# Side-chain replacements in a minibinder against prefoldin subunit beta

The target is prefoldin subunit beta from Thermoprotei, possibly a single domain of it: MAEQIPPELQNRIMHLQQLQNQLNMIRLQKQSVELELREVERVLRELQSIPANEILYKSLGHILVKTTKEKVEKELNERKEILELRLETLKRQEKHIETQFNDIRRKVTEELTKIYKVKQAS

The starting design is a 77-residue minibinder: MLTLDFDPDEPATFNFRRPDGEPRVRFFFVGGQFYIVAPSNFPLDADDDGVIDDPEVLRLVDEALRRHLRARRRLLR

Predicted complex (target, then binder):
């Protein structure tokens, strides 16, 4: 009871926990987008070796519907562009949250050091 | 009879093979979609109506999907 952390410091520590949770979520989303982007890029490379007149099928619910190499390449390039934009956004969000986290962590560390020094001197 | 050839290092690409090992039917799973390349000497659409609804082919596609999702989860861990 007498060793309670000041309320403002308690609020900063809670904020650090919230920021860490946000970072964890952003990093998981970033990893998922990165994996799908690699998958799309790999498939686009494999499509280069397929003749332009080859018959392809695309899944639609419980059936497979005829399509073309050209249509599939177009769809995948559009998907790639979306994924690249999402990745860029997630990278910016990650950096922003990391900066906030580091700033608040520094302030919390300084306040804890002051409390430790006061306790030692008394 | 078709068999599924799975490559754990390339989980977006699966191959179907006949028992004699030829021809190969290749498909890709990406963005929640299957894309299948049917080689000219292995017509999956026997009635050529632009739709594959053969239950055996669809079961193999479903098996490939399940294997892809398991492999993808291992890469994300």

The site combines a pair of target strands, spanning Glu54 to Lys66, with the neighboring helices. The binder's fourth strand pairs with the target backbone at Ile55, Tyr57 and Ser59, and a binder loop does the same at Leu64 and Lys66. The binder's third strand and helix meet a target helix on which nonpolar Leu35, Val40 and Val43 lie among charged Glu39, Arg42 and Glu46.

Every structure and outcome here comes from computation rather than measurement. Each variant is built on the best design so far, the incumbent, and compared with it. Replacements always refer to the binder.

## Glu10Lys

Glu10, in a binder loop, rests against target Arg42, near the like charge of target Glu46. The binder with Glu10Lys should bind more avidly than the starting design, and becomes the incumbent. Lysine keeps the Arg42 contact and forms no salt bridge, so the likely benefit is relief from repulsion between the glutamates.

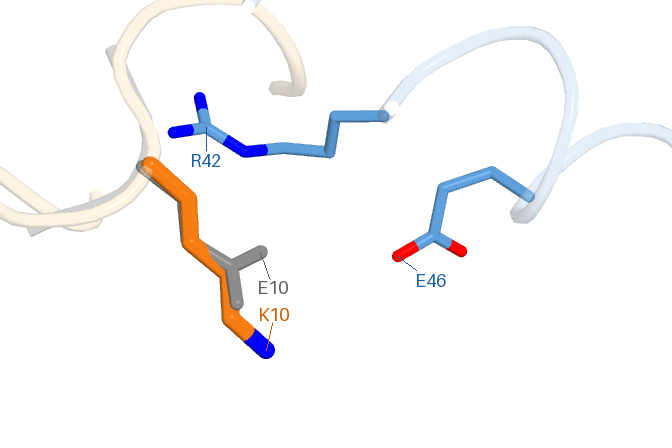
Glu10Lys beside target Arg42 and Glu46, with the old side chain gray, the new one orange and target residues blue. Throughout, dashed lines are the polar contacts of just the one model drawn; the description keeps to bonds found in a majority of the models.

## Lys10Arg

The same loop position, where lysine touches target Arg42, now receives arginine. With Lys10Arg in place, the target is predicted to be engaged as well as by the incumbent, and lysine stays. Arg10 forms a salt bridge with target Glu46 while binder Arg26 loses its own, an exchange that probably cancels out.

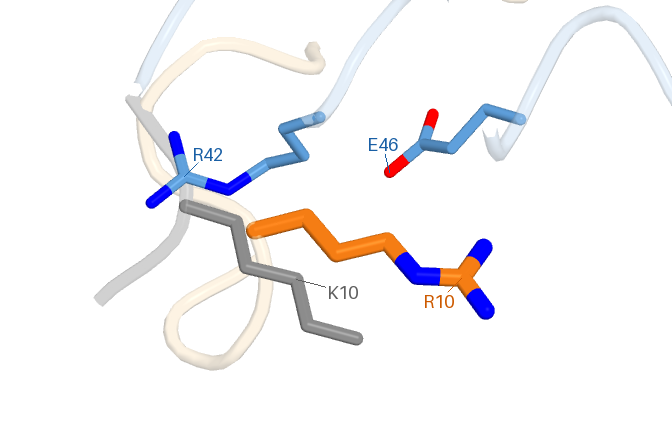
Lys10Arg with target Arg42 and Glu46.

## Phe34Ser

Phe34, on the fourth strand, hydrogen-bonds through its backbone to target Ser59. Phe34Ser is predicted to enhance affinity and is carried forward. The backbone pairing survives, and new contacts appear nearby: binder Val30 meets target Glu36, binder Gly31 hydrogen-bonds to target Glu39, and binder Tyr35 reaches target Leu76. Removing the ring may let these strands settle better against the target.

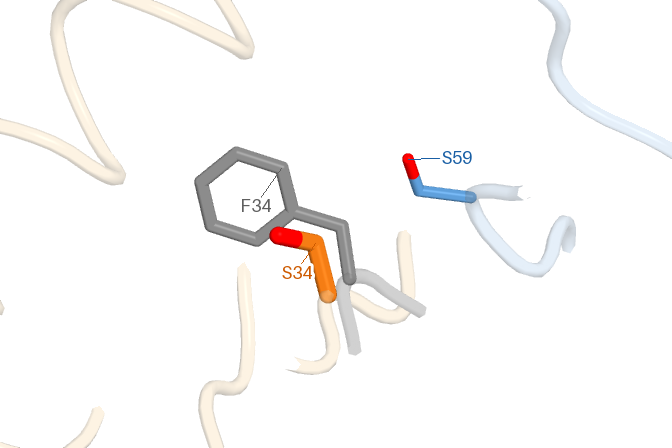
Phe34Ser with target Ser59.

## Ala12Tyr/Val61Phe

Loop residue Ala12 now lies against target Arg42, and Val61, in the binder helix, against target Leu64. The computed verdict on Ala12Tyr/Val61Phe is worsened binding, so both are dropped. Tyr12 retains Arg42, but Phe61 leaves Leu64 and only grazes target Ser59, while binder Leu58 loses target Ile63. Disturbed nonpolar packing may outweigh a new salt bridge from binder Asp48 to target Lys66, though neither replacement can be blamed alone.

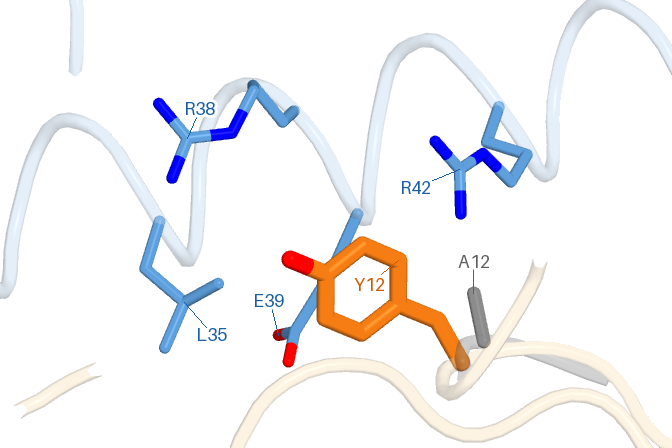
Ala12Tyr with target Leu35, Arg38, Glu39 and Arg42.

## Arg26Ser/Leu58Phe

Arg26, on the third strand, leans on target Ile50 in the incumbent, and helical Leu58 sits against target His62, Ile63 and Leu64. With Arg26Ser/Leu58Phe, the binder is expected to bind less avidly, and the incumbent stands. Phe58 keeps leucine's partners, whereas Ser26 has no lasting target contact. Losing arginine's reach and charge is a plausible cause, but the phenylalanine could also contribute.

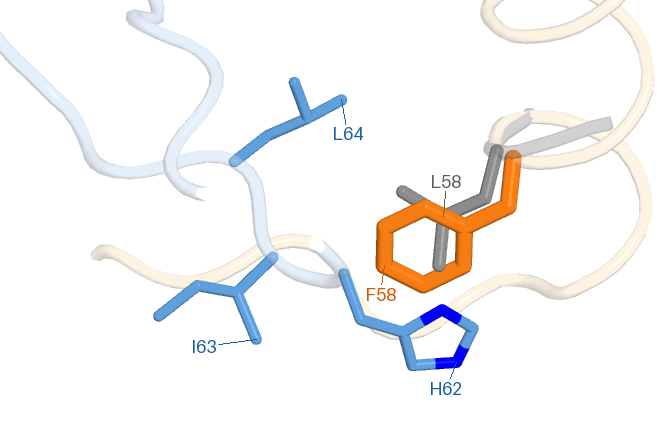
Leu58Phe with target His62, Ile63 and Leu64.

## Arg72Glu

Arg72, in the binder helix, touches target Leu35 and forms a salt bridge with target Glu39. Arg72Glu is modelled as binding more loosely and is discarded. Glutamate still meets Leu35 but puts a negative charge beside Glu39, presumably turning attraction into repulsion.

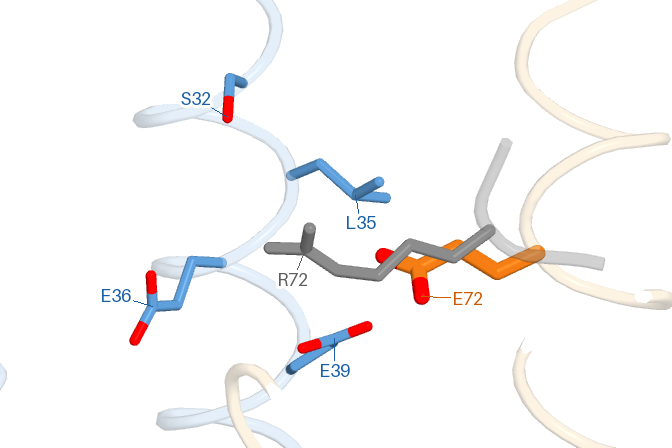
Arg72Glu with target Ser32, Leu35, Glu36 and Glu39.

## Ile52Tyr

Loop residue Ile52 nestles against target Tyr57 and Leu64 and pairs with the Leu64 backbone. The binder with Ile52Tyr should bind less avidly than the incumbent, so isoleucine stays. Tyrosine keeps all these contacts, leaving the decline unexplained, though a long, flat ring may fit less snugly than a branched aliphatic group.

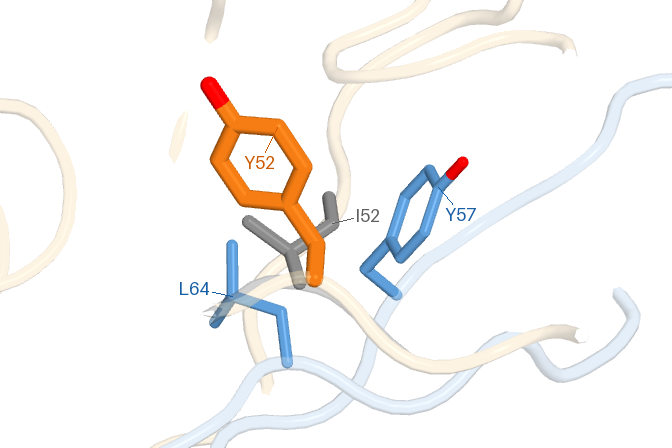
Ile52Tyr with target Tyr57 and Leu64.

## Ser40Pro

Ser40, in the loop after the fourth strand, only brushes target Glu54. With Ser40Pro in place, predicted engagement matches the incumbent's, and serine is retained. Proline lightly touches target Asn53 and Glu54, probably too little contact to matter.

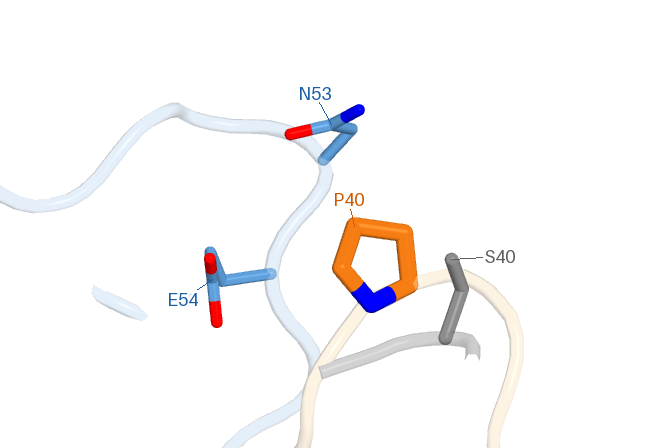
Ser40Pro with target Asn53 and Glu54.

## Asp45Leu

Asp45, in a binder loop, rests on target Tyr57. Asp45Leu is predicted to preserve affinity and is not adopted. Leucine finds no stable partner, but neighboring binder Ala46 takes up the Tyr57 contact, which may compensate.

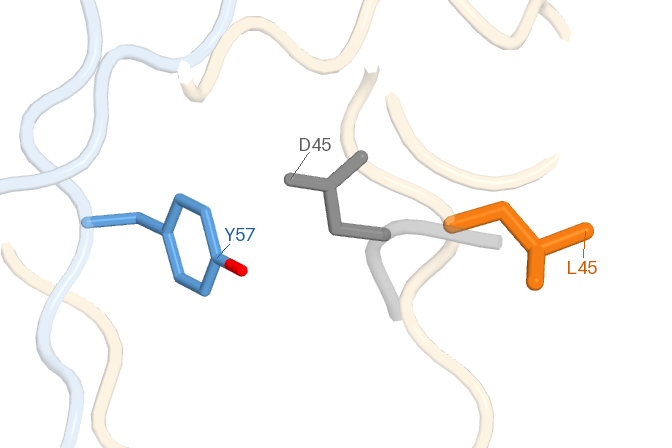
Asp45Leu with target Tyr57.

## Arg26Phe

Arg26, the strand residue against target Ile50, is now replaced on its own. The computed verdict on Arg26Phe is weaker binding, and arginine remains. Phenylalanine makes no persistent target contact, and binder Tyr35 loses target Leu76. Neither serine nor phenylalanine engages the target from here, suggesting that a long, flexible, positive side chain suits this partly acidic surface.

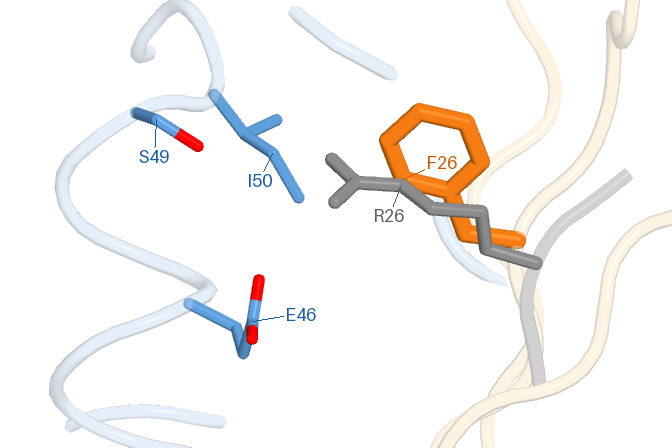
Arg26Phe with target Glu46, Ser49 and Ile50.

## Leu76Pro

Leu76, near the end of the binder helix, lies against target Gln31, Ser32 and Leu35. With Leu76Pro, the binder is expected to hold the target less avidly, and the variant is set aside. Proline loses these contacts, binder Leu75 parts from target Leu35, and binder Val30 from target Glu36. Lacking a backbone amide hydrogen, proline may unsettle the helix end as well as remove packing surface.

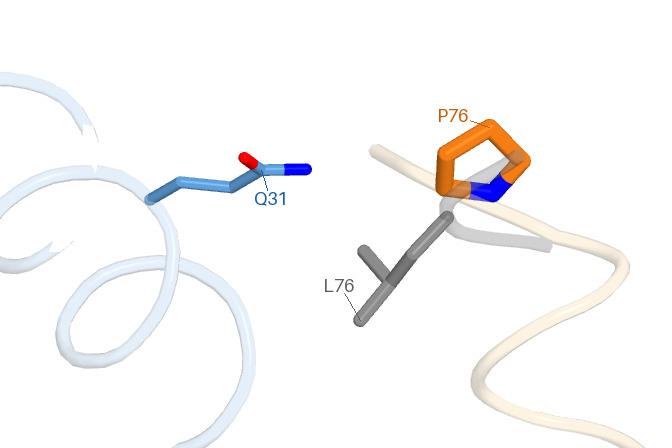
Leu76Pro with target Gln31, the old binder overlaid on the new pose.

## Ala12Lys

Ala12, the loop residue touching target Arg42, receives lysine. Ala12Lys is modelled as binding just like the incumbent, which is kept. Lysine only skims target Glu39 and Arg42, so its charge appears to find little use.

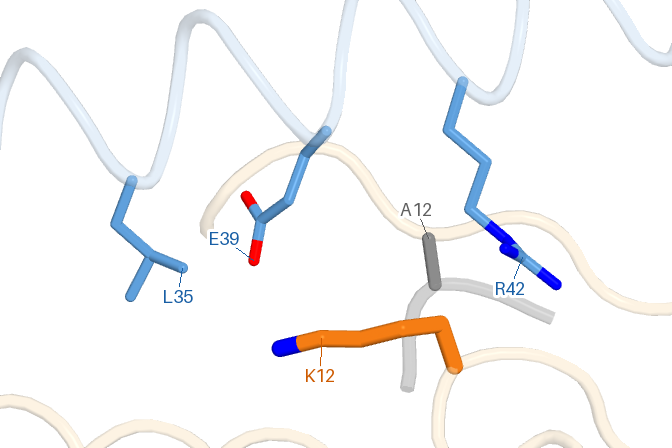
Ala12Lys with target Leu35, Glu39 and Arg42.

## Asp45Ser

Asp45, on target Tyr57, now receives a small polar side chain. The binder with Asp45Ser should bind as avidly as the incumbent and does not replace it. Serine loses the contact and binder Ala46 steps in, just as with leucine. The loop seems able to cover Tyr57 with either position.

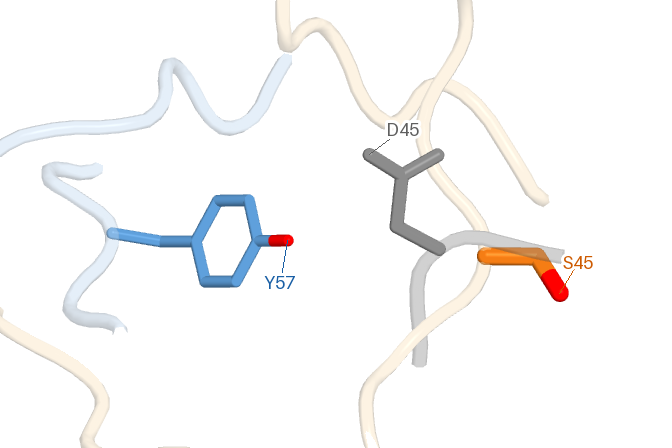
Asp45Ser with target Tyr57.

## Ser34Ala

Ser34 continues the fourth strand's backbone pairing with target Ser59. With Ser34Ala in place, the target is predicted to be engaged equally well, and serine stays. The pairing persists and hydrogen bonding to Ser59 increases, including from binder Gln33, while binder Val30 loses target Leu76. Serine's earlier advantage over phenylalanine therefore probably reflects small size rather than its hydroxyl.

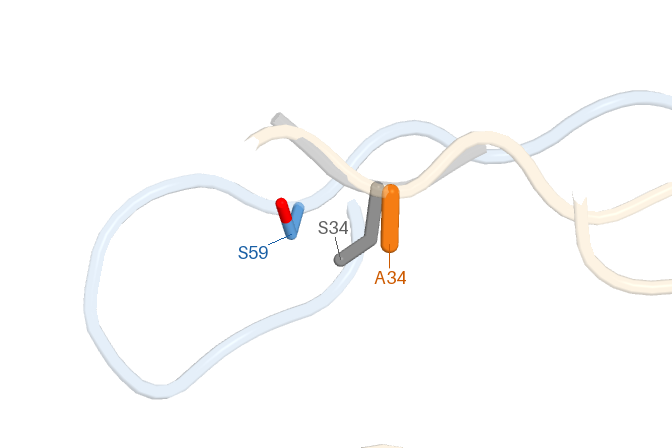
Ser34Ala with target Ser59.

## Ala12Arg

Ala12, still against target Arg42, is exchanged for arginine. Ala12Arg is predicted to leave affinity about the same, so alanine is kept. The new side chain sits near the like charge of Arg42 without evident cost, perhaps because a flexible loop can accommodate it.

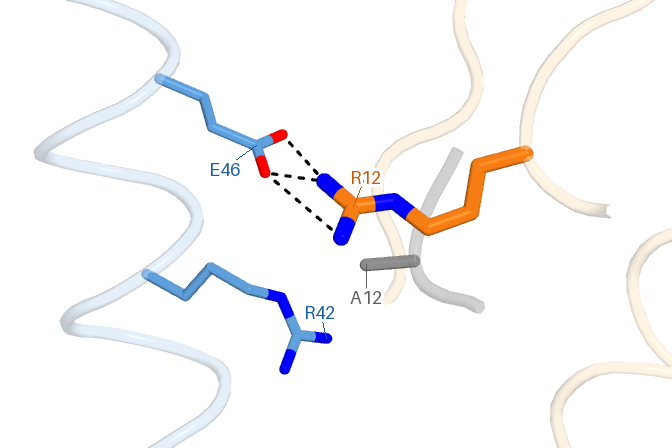
Ala12Arg with target Arg42 and Glu46, the old binder overlaid on the new pose.

## Tyr35Val

Tyr35 extends from the fourth strand to target Lys58, Val72 and Leu76, and hydrogen-bonds to target Glu75. The computed verdict on Tyr35Val is poorer binding, and tyrosine is retained. Valine merely grazes target Tyr57, and binder Gln33 loses its contacts with target Lys58 and Ser59. Although valine suits strands, it is probably too short to bridge the target's strand and helix.

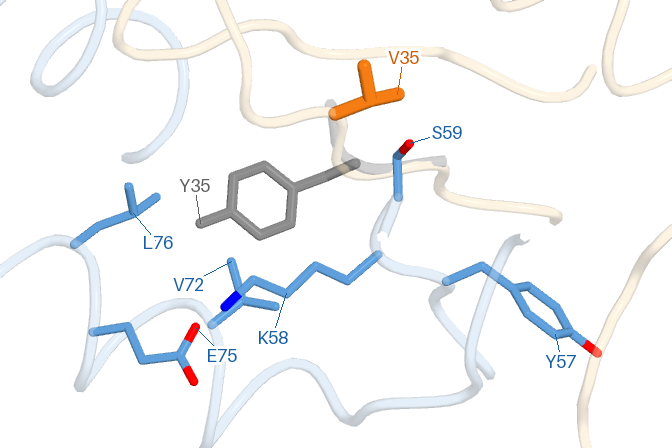
Tyr35Val with target Tyr57, Lys58, Ser59, Val72, Glu75 and Leu76.

## Ile36Val

Ile36, next along the strand, pairs with the backbone of target Tyr57 and touches target Leu64. With Ile36Val, the binder is expected to bind just as before, and the incumbent is unchanged. Both interactions remain, suggesting that either beta-branched side chain is enough.

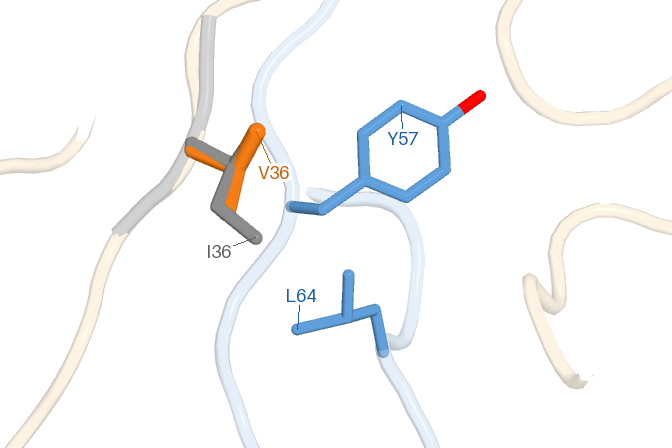
Ile36Val with target Tyr57 and Leu64.

## Phe28Leu/Val30Ala

On the third strand, Phe28 covers target Val43, Glu46, Leu47 and Ile50, while Val30 meets target Glu36, Val40, Val43 and Leu76. Phe28Leu/Val30Ala is modelled as binding more tightly and becomes the incumbent. Leu28 keeps only Val43, and Ala30 keeps Val40 and Val43. Some nearby contacts also vanish, but binder Thr13 gains target Glu46 and binder Ile36 now packs against target Tyr57. Smaller side chains may let the sheet seat more comfortably, though the contacts do not establish this and neither replacement is tested alone.

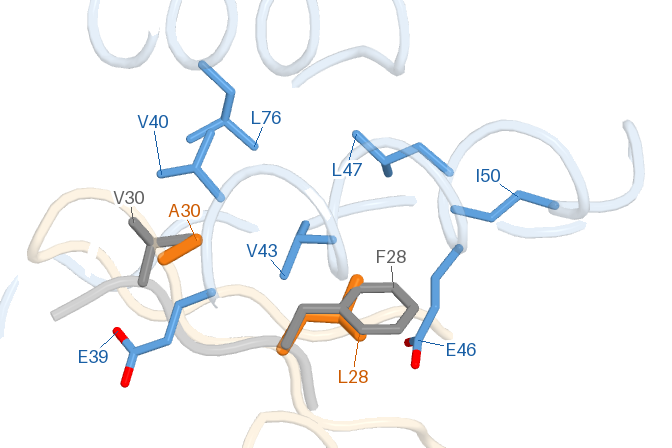
Phe28Leu/Val30Ala with target Glu39, Val40, Val43, Glu46, Leu47, Ile50 and Leu76.

## His68Tyr

His68, in the binder helix, touches target Glu39 and hydrogen-bonds to it. The binder with His68Tyr should bind more avidly than the incumbent, and the replacement is kept. Tyrosine preserves both interactions while the surroundings shift. Binder Arg26 gains a salt bridge to target Glu54, binder Phe29 meets target Glu39, and binder Arg73 reaches target Leu35. Binder Lys10 and Thr13 lose contacts, and binder Tyr35 gives up its hydrogen bond to target Glu75. The longer hydrogen-bond donor may permit a better overall fit.

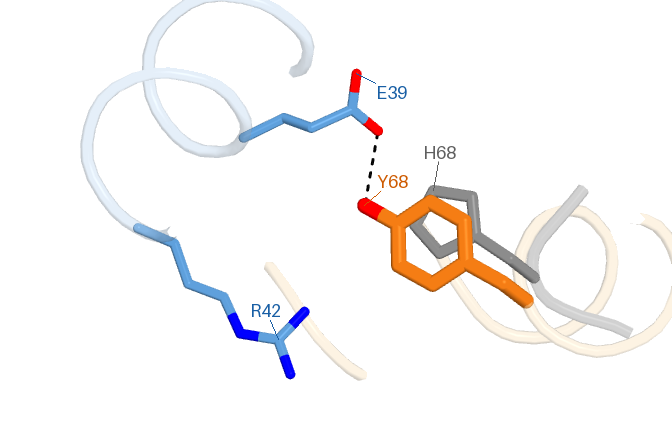
His68Tyr with target Glu39 and Arg42.

## The resulting design

The best design overall carries Glu10Lys/Phe28Leu/Val30Ala/Phe34Ser/His68Tyr. It is predicted to bind far better than the starting design, and its interface is modelled with confidence.

Its sequence is: MLTLDFDPDKPATFNFRRPDGEPRVRFLFAGGQSYIVAPSNFPLDADDDGVIDDPEVLRLVDEALRRYLRARRRLLR

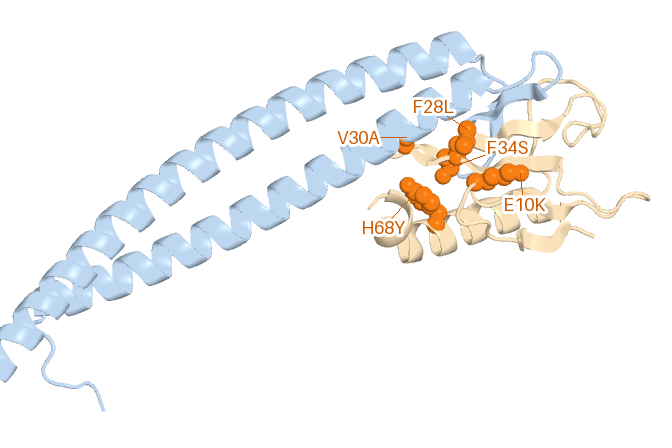
The whole final complex, with the target pale blue, the binder pale orange and side chains that differ from the start as orange spheres.

## What this target wants from a binder

The predictions favor a binder that pairs with the target's strands. Binder positions 34, 36 and 38 hydrogen-bond to the backbone of target Ser59, Tyr57 and Ile55, and positions 50 and 52 to target Lys66 and Leu64. Along this seam they favor a small residue at binder position 34, tyrosine at 35, isoleucine or valine at 36, and isoleucine over tyrosine at 52.

Against the target helix, the models prefer the compact binder pair Leu28 and Ala30 near target Val40 and Val43. Target Glu39 is best served by the binder's Tyr68 hydrogen bond and Arg72 salt bridge, and target Glu46 and Glu54 by binder Arg26. Binder Leu76 supplies packing on target Leu35. Lysine or arginine is preferred to glutamate at binder position 10, although Lys10 makes no lasting contact in the final model.

The predictions argue against acidic side chains facing target Glu39 or Glu46, proline at binder position 76, and giving up binder Arg26 or Tyr35. Aromatics at binder positions 12, 58 and 61 appear only in paired replacements with weaker predicted binding, so their individual effects remain uncertain. Binder loop positions 12, 40 and 45 tolerate the single replacements tried, with no predicted gain.